User: The target is an Acidobacteriota protein containing a tyrosine-specific phosphatase domain.

Target sequence: MSFDRVTELVWVGSRVASRDDYRRLCAQGIRACVDMKQEGADPWAFEAFLWLPTPDHEPPTEIHLRLGVAFLRECEAEGLPVFVTCQAGVGRSPTLVLAHLLSGRFREAGVQTALEFLRARRPLVRPSPGQIEAARRAASGLGETSPSLDPVAPGTS

Starting nanobody: QVQLVESGGGLVQAGGSLRLSCAVSGRIDSNYFLGWFRQAPGKEREFVAGISLRSNSTYVADSAKGRFTISRDNAKNSVYLQMDSLKPEDTALYYCAAARGVPVSRISGTAWYDYWGQGTQVTVSS

Where is the site?

Reply: It spans target residues 5 to 8 and a loop and helix from Arg105 to Arg121, facing mainly the binder's CDR3 loop. Numbering is sequential along each chain, not by antibody convention. All structures and binding effects here are computed, not measured.

User: Would histidine in place of binder Arg106, with leucine in place of Ala111, be a predicted gain or loss?

Reply: A large loss. Originally, Arg106 forms a salt bridge with target Glu116, and Ala111 rests against target Phe106. The variant has no reliable pose, so its contacts cannot explain the loss.

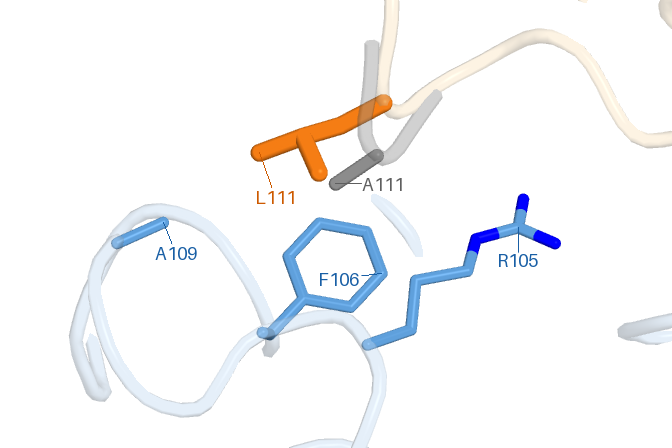
Leucine in place of Ala111 near target Arg105 and Phe106, with the old side chain gray, the new orange and target residues blue. In every panel, a dashed line is a polar contact in that particular model; only those that persist from model to model count as bonds in the text.

User: With tryptophan in place of Arg100 and phenylalanine in place of Trp112, does predicted binding go down?

Reply: Yes. Position 100 sheds a positive charge near target arginines but loses its hydrogen bond to the target's Arg5 backbone. Phe112 trades target Ala120 for Phe106 and Thr113. Neither change can be blamed separately.

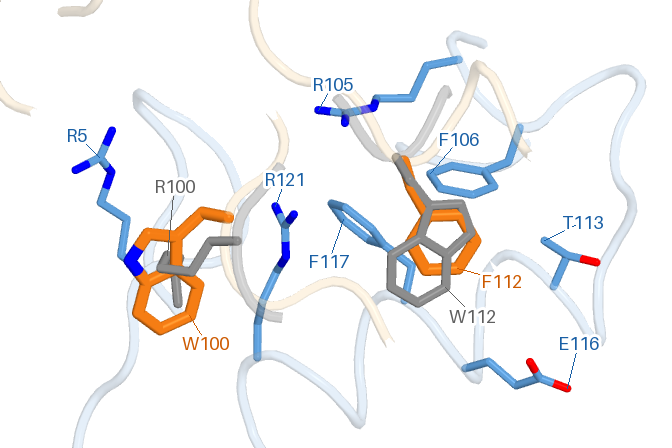
Tryptophan at 100 and phenylalanine at 112, with target Arg5, Phe117 and Arg121.

User: True or false: tryptophan in place of Arg27, with arginine in place of Pro103, would cost predicted binding.

Reply: True, heavily. Arg27 starts near target Arg5, and Pro103 grazes target Glu116. Removing proline may loosen CDR3, but the variant cannot be placed with confidence.

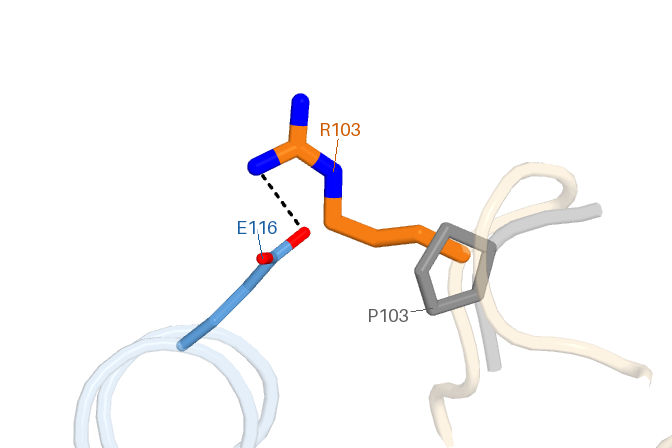
Arginine in place of Pro103, with target Glu116.

User: Is tryptophan in place of Arg100, with asparagine in place of Gly101, a modelled gain or loss?

Reply: A gain, making this the running best. Trp100 still lies against target Arg121, presumably without the old charge repulsion. Asn101 hydrogen-bonds to the backbone of target Ala120, which glycine hardly reaches. Either change may contribute.

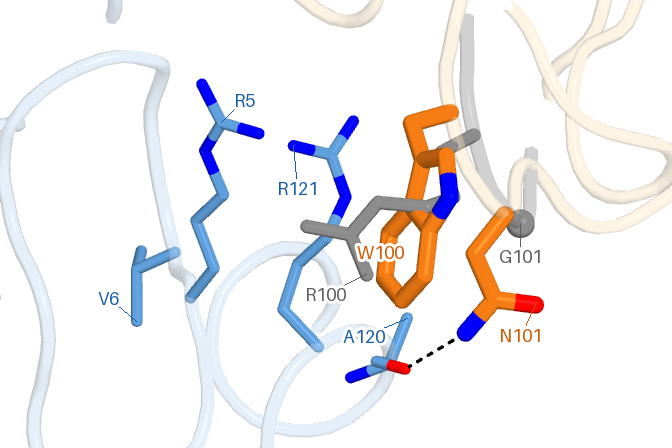
Tryptophan at 100 and asparagine at 101, with target Ala120 and Arg121.

User: Does computed binding fall with tyrosine in place of Asn101 and valine in place of Arg106?

Reply: Yes, sharply. Tyr101 leans on target Ala120 instead of hydrogen-bonding to it, though a backbone bond to target Arg121 appears. Short, nonpolar valine loses the salt bridge to target Glu116, a plausible cost.

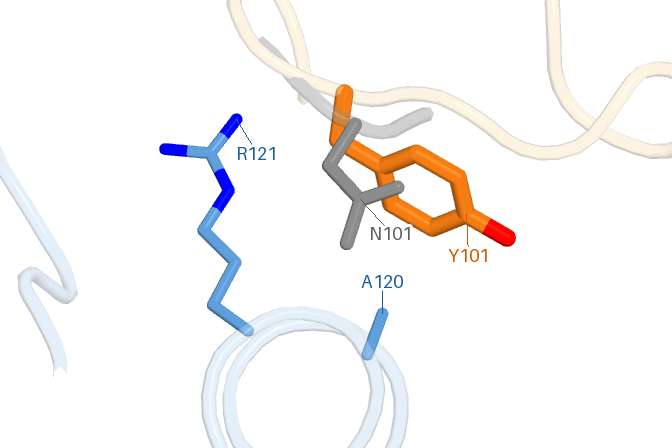
Tyrosine in place of Asn101, with target Ala120 and Arg121.

User: True or false: arginine in place of Ser57, with aspartate in place of Gly109, would weaken predicted binding.

Reply: True. Position 57 has no stable target contact either way, and Asp109 only brushes target Ala109 and Thr113. These contacts leave the loss unexplained.

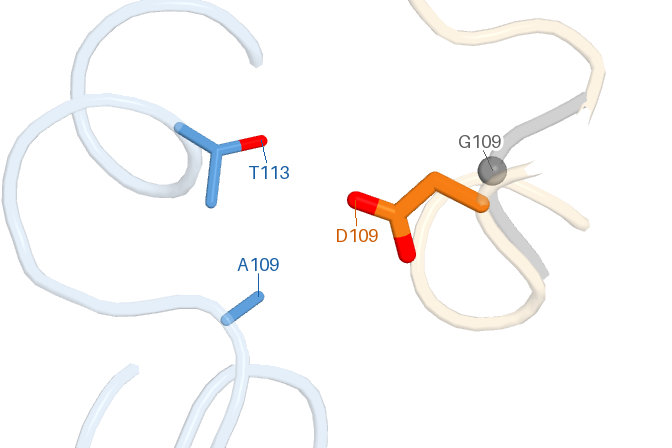
Aspartate in place of binder Gly109, with target Ala109 and Thr113.

User: Would glutamine in place of Trp100, with tyrosine in place of Arg106, be an expected gain or loss?

Reply: A large loss. Glutamine gives up the ring's packing against target Arg121, and tyrosine replaces the salt bridge to target Glu116 with a hydrogen bond. Binder Asn101 and Trp112 also lose hydrogen bonds, suggesting a wider disturbance.

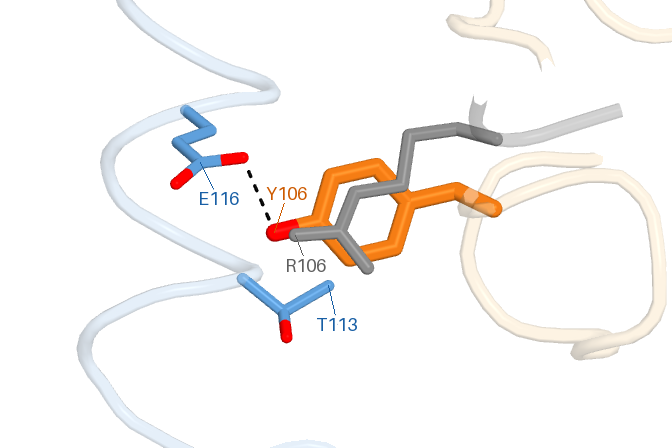
Tyrosine in place of Arg106, with target Thr113 and Glu116.

User: With tyrosine in place of Arg106 and proline in place of Tyr113, does modelled binding drop?

Reply: Yes, steeply, and no dependable pose emerges. The arginine that pairs with target Glu116 is gone. Tyr113 only skims target Arg105, but proline could distort the binder's backbone.

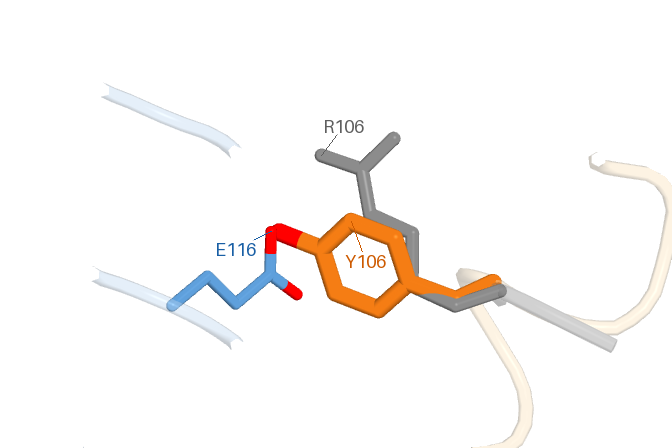
Tyrosine in place of Arg106 near target Glu116, with the variant laid onto the earlier pose.

User: True or false: aspartate in place of Arg106, with alanine in place of Tyr113, would cost computed binding.

Reply: True, a great deal. Aspartate might repel target Glu116, and alanine might deprive the loop of support, but there is no trustworthy pose to check either idea.

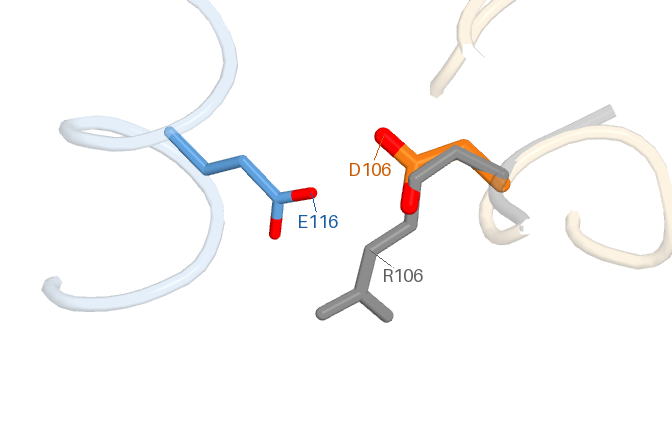
Aspartate in place of Arg106 near target Glu116, with the variant laid onto the earlier pose.

User: Is histidine in place of Asp114, with leucine in place of Tyr115, a predicted gain or loss?

Reply: A large loss. Asp114 bridges target Arg105 and Arg121, while Tyr115 sits against target Glu8. The new pose is uncertain, but removing an acid between two positive charges is probably costly.

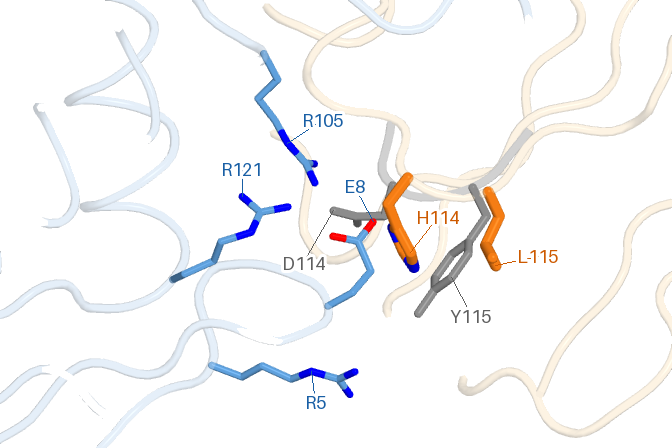
Histidine at 114 and leucine at 115, with target Glu8, Arg105 and Arg121.

User: Does expected binding go down with leucine in place of Ala111 and phenylalanine in place of Trp112?

Reply: No, it rises, and this becomes the running best. Both positions keep their backbone hydrogen bonds, and both now touch target Phe106. Binder Trp100 spreads onto target Arg5, Val6 and Thr7, although Asn101 loses its bond to target Ala120. Both changes appear in earlier losing variants, so context seems to matter.

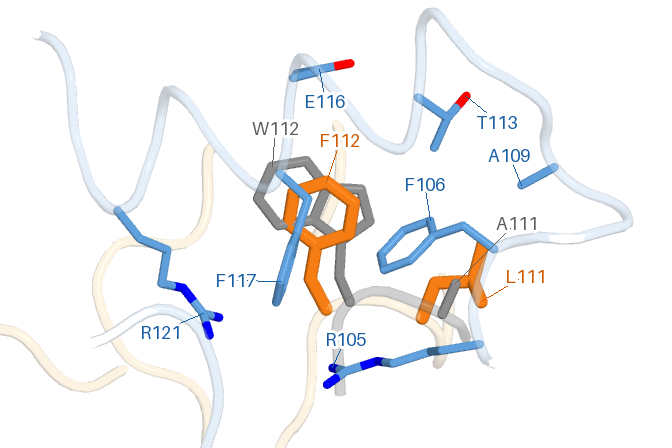
Leucine at 111 and phenylalanine at 112, with target Phe106 and Phe117.

User: True or false: aspartate in place of Ser30, with leucine in place of Trp100, would reduce modelled binding.

Reply: True. Position 30 makes no lasting contact before or after. Leucine keeps target Arg121 but loses Arg5, Val6 and Thr7, suggesting that the broad ring covers this surface better.

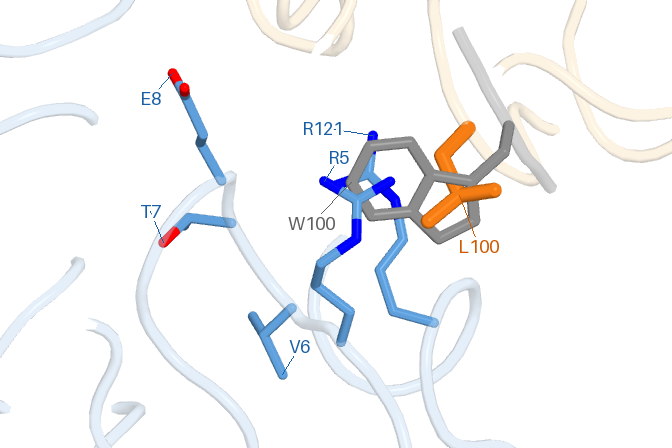
Leucine in place of Trp100, with target Arg5, Val6, Thr7 and Arg121.

User: Would histidine in place of Arg106, with asparagine in place of Gly109, be a computed gain or loss?

Reply: A gain, and both join the running best. Histidine hydrogen-bonds to target Glu116, so the salt bridge appears dispensable here. Asn109 now grazes target Thr113, and binder Asn101 settles against target Arg121. Neither change earns sole credit.

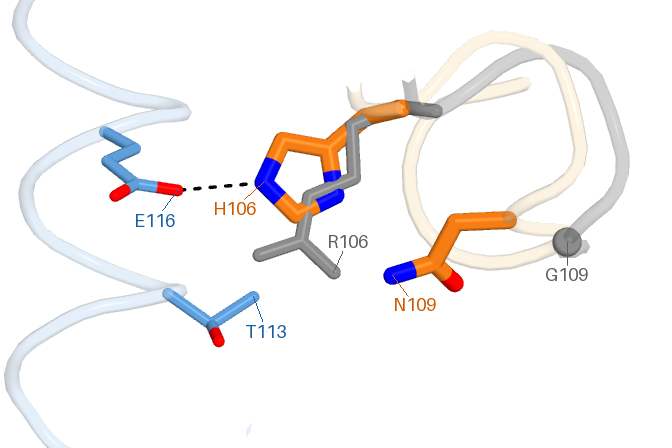
Histidine at 106 and asparagine at 109, with target Thr113 and Glu116.

User: With asparagine in place of Arg27 and valine in place of Pro103, does predicted binding decline?

Reply: Yes, greatly. Position 27 loses a faint contact with target Gln28. Valine scarcely reaches target Ala120, where proline nestles, and binder Tyr115 loses a hydrogen bond to target Arg5. Proline's rigidity may help shape the loop.

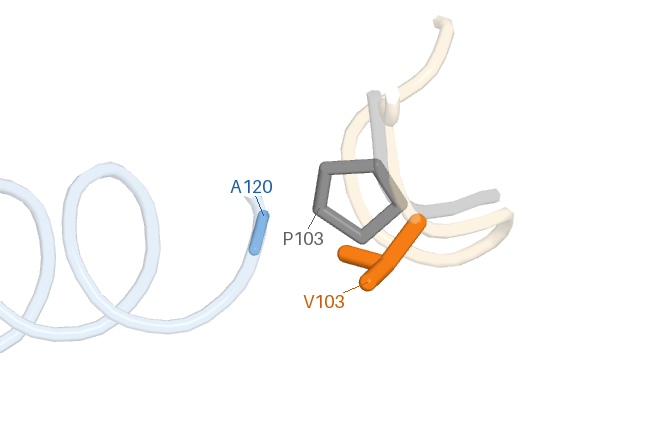
Valine in place of Pro103, with target Ala120.

User: True or false: arginine in place of Tyr32, with glutamine in place of Asn101, would cost expected binding.

Reply: True. Position 32 loses its light touch on target Arg5. The longer glutamine shifts its packing from target Arg121 to Ala120 and gains a backbone bond to Arg121. Binder Trp100 and Tyr115 each lose a hydrogen bond, perhaps outweighing that.

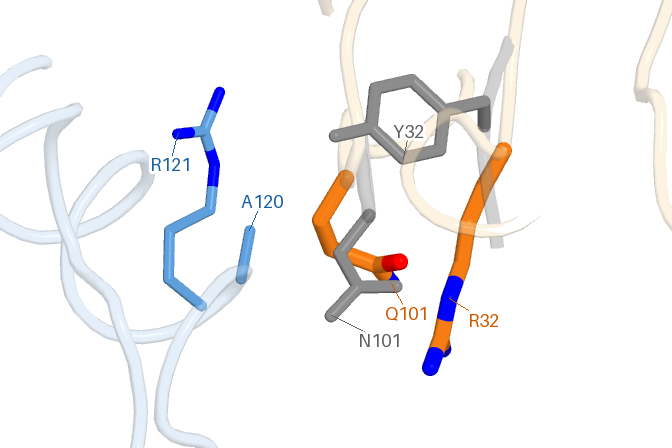
Glutamine at 101 and arginine at 32, with target Ala120 and Arg121 and the old binder laid onto the new pose.

User: Is glutamine in place of Ala99, with glutamate in place of Asp114, a modelled gain or loss?

Reply: A large loss. Position 99 still only brushes target Arg121. Glu114 keeps the charge but loses both salt bridges, meeting target Thr7 and the Glu8 backbone instead. Side-chain length probably matters, though Gln99 may contribute.

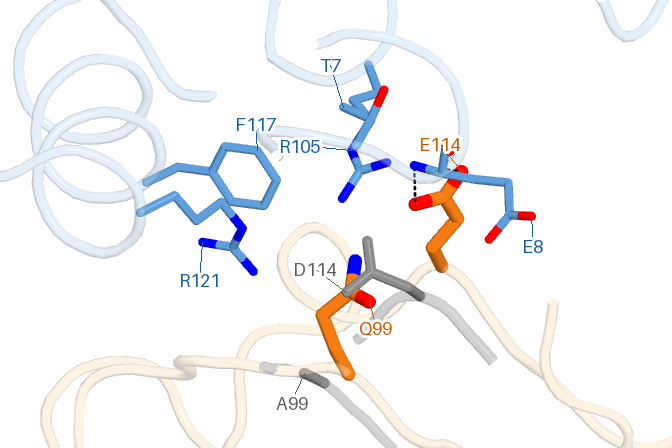
Glutamate at 114 and glutamine at 99, with target Thr7, Glu8, Arg105 and Arg121.

User: Which design is best overall?

Reply: The one carrying Trp100, Asn101, His106, Asn109, Leu111 and Phe112. It is predicted to bind far better than the starting nanobody, with a confidently modelled interface.

Final sequence: QVQLVESGGGLVQAGGSLRLSCAVSGRIDSNYFLGWFRQAPGKEREFVAGISLRSNSTYVADSAKGRFTISRDNAKNSVYLQMDSLKPEDTALYYCAAAWNVPVSHISNTLFYDYWGQGTQVTVSS

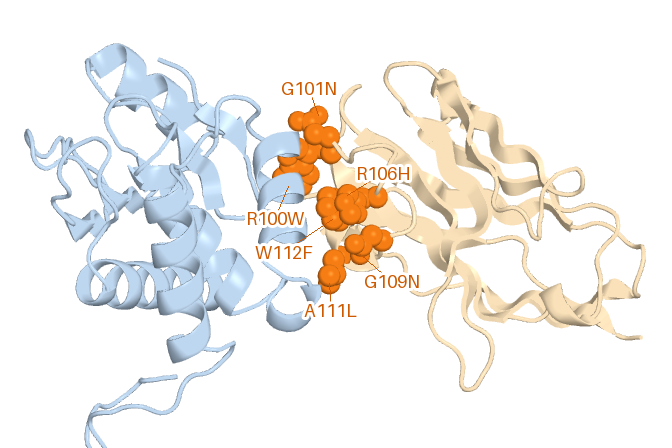
The whole final complex, with the target pale blue, the binder pale orange and changed side chains as orange spheres.

User: What does this target want from a binder?

Reply: The predictions favor an interface carried by CDR3. The target's arginines suit a broad, uncharged tryptophan at binder position 100 and a short acid, aspartate, at 114. Its nonpolar patch at Phe106 and Phe117 suits binder Leu111 and Phe112. Target Glu116 favors a hydrogen-bond donor at binder position 106: arginine, or histidine alongside Asn109. Binder Asn101, Pro103 and Tyr115 complete the surface against target Arg121, Ala120 and Glu8, respectively.

The predictions discourage smaller side chains at binder position 100, larger ones at 101, valine, tyrosine or aspartate at 106, and replacing Pro103, Tyr113 or Asp114. Because every variant pairs two changes, each single-position preference remains an inference.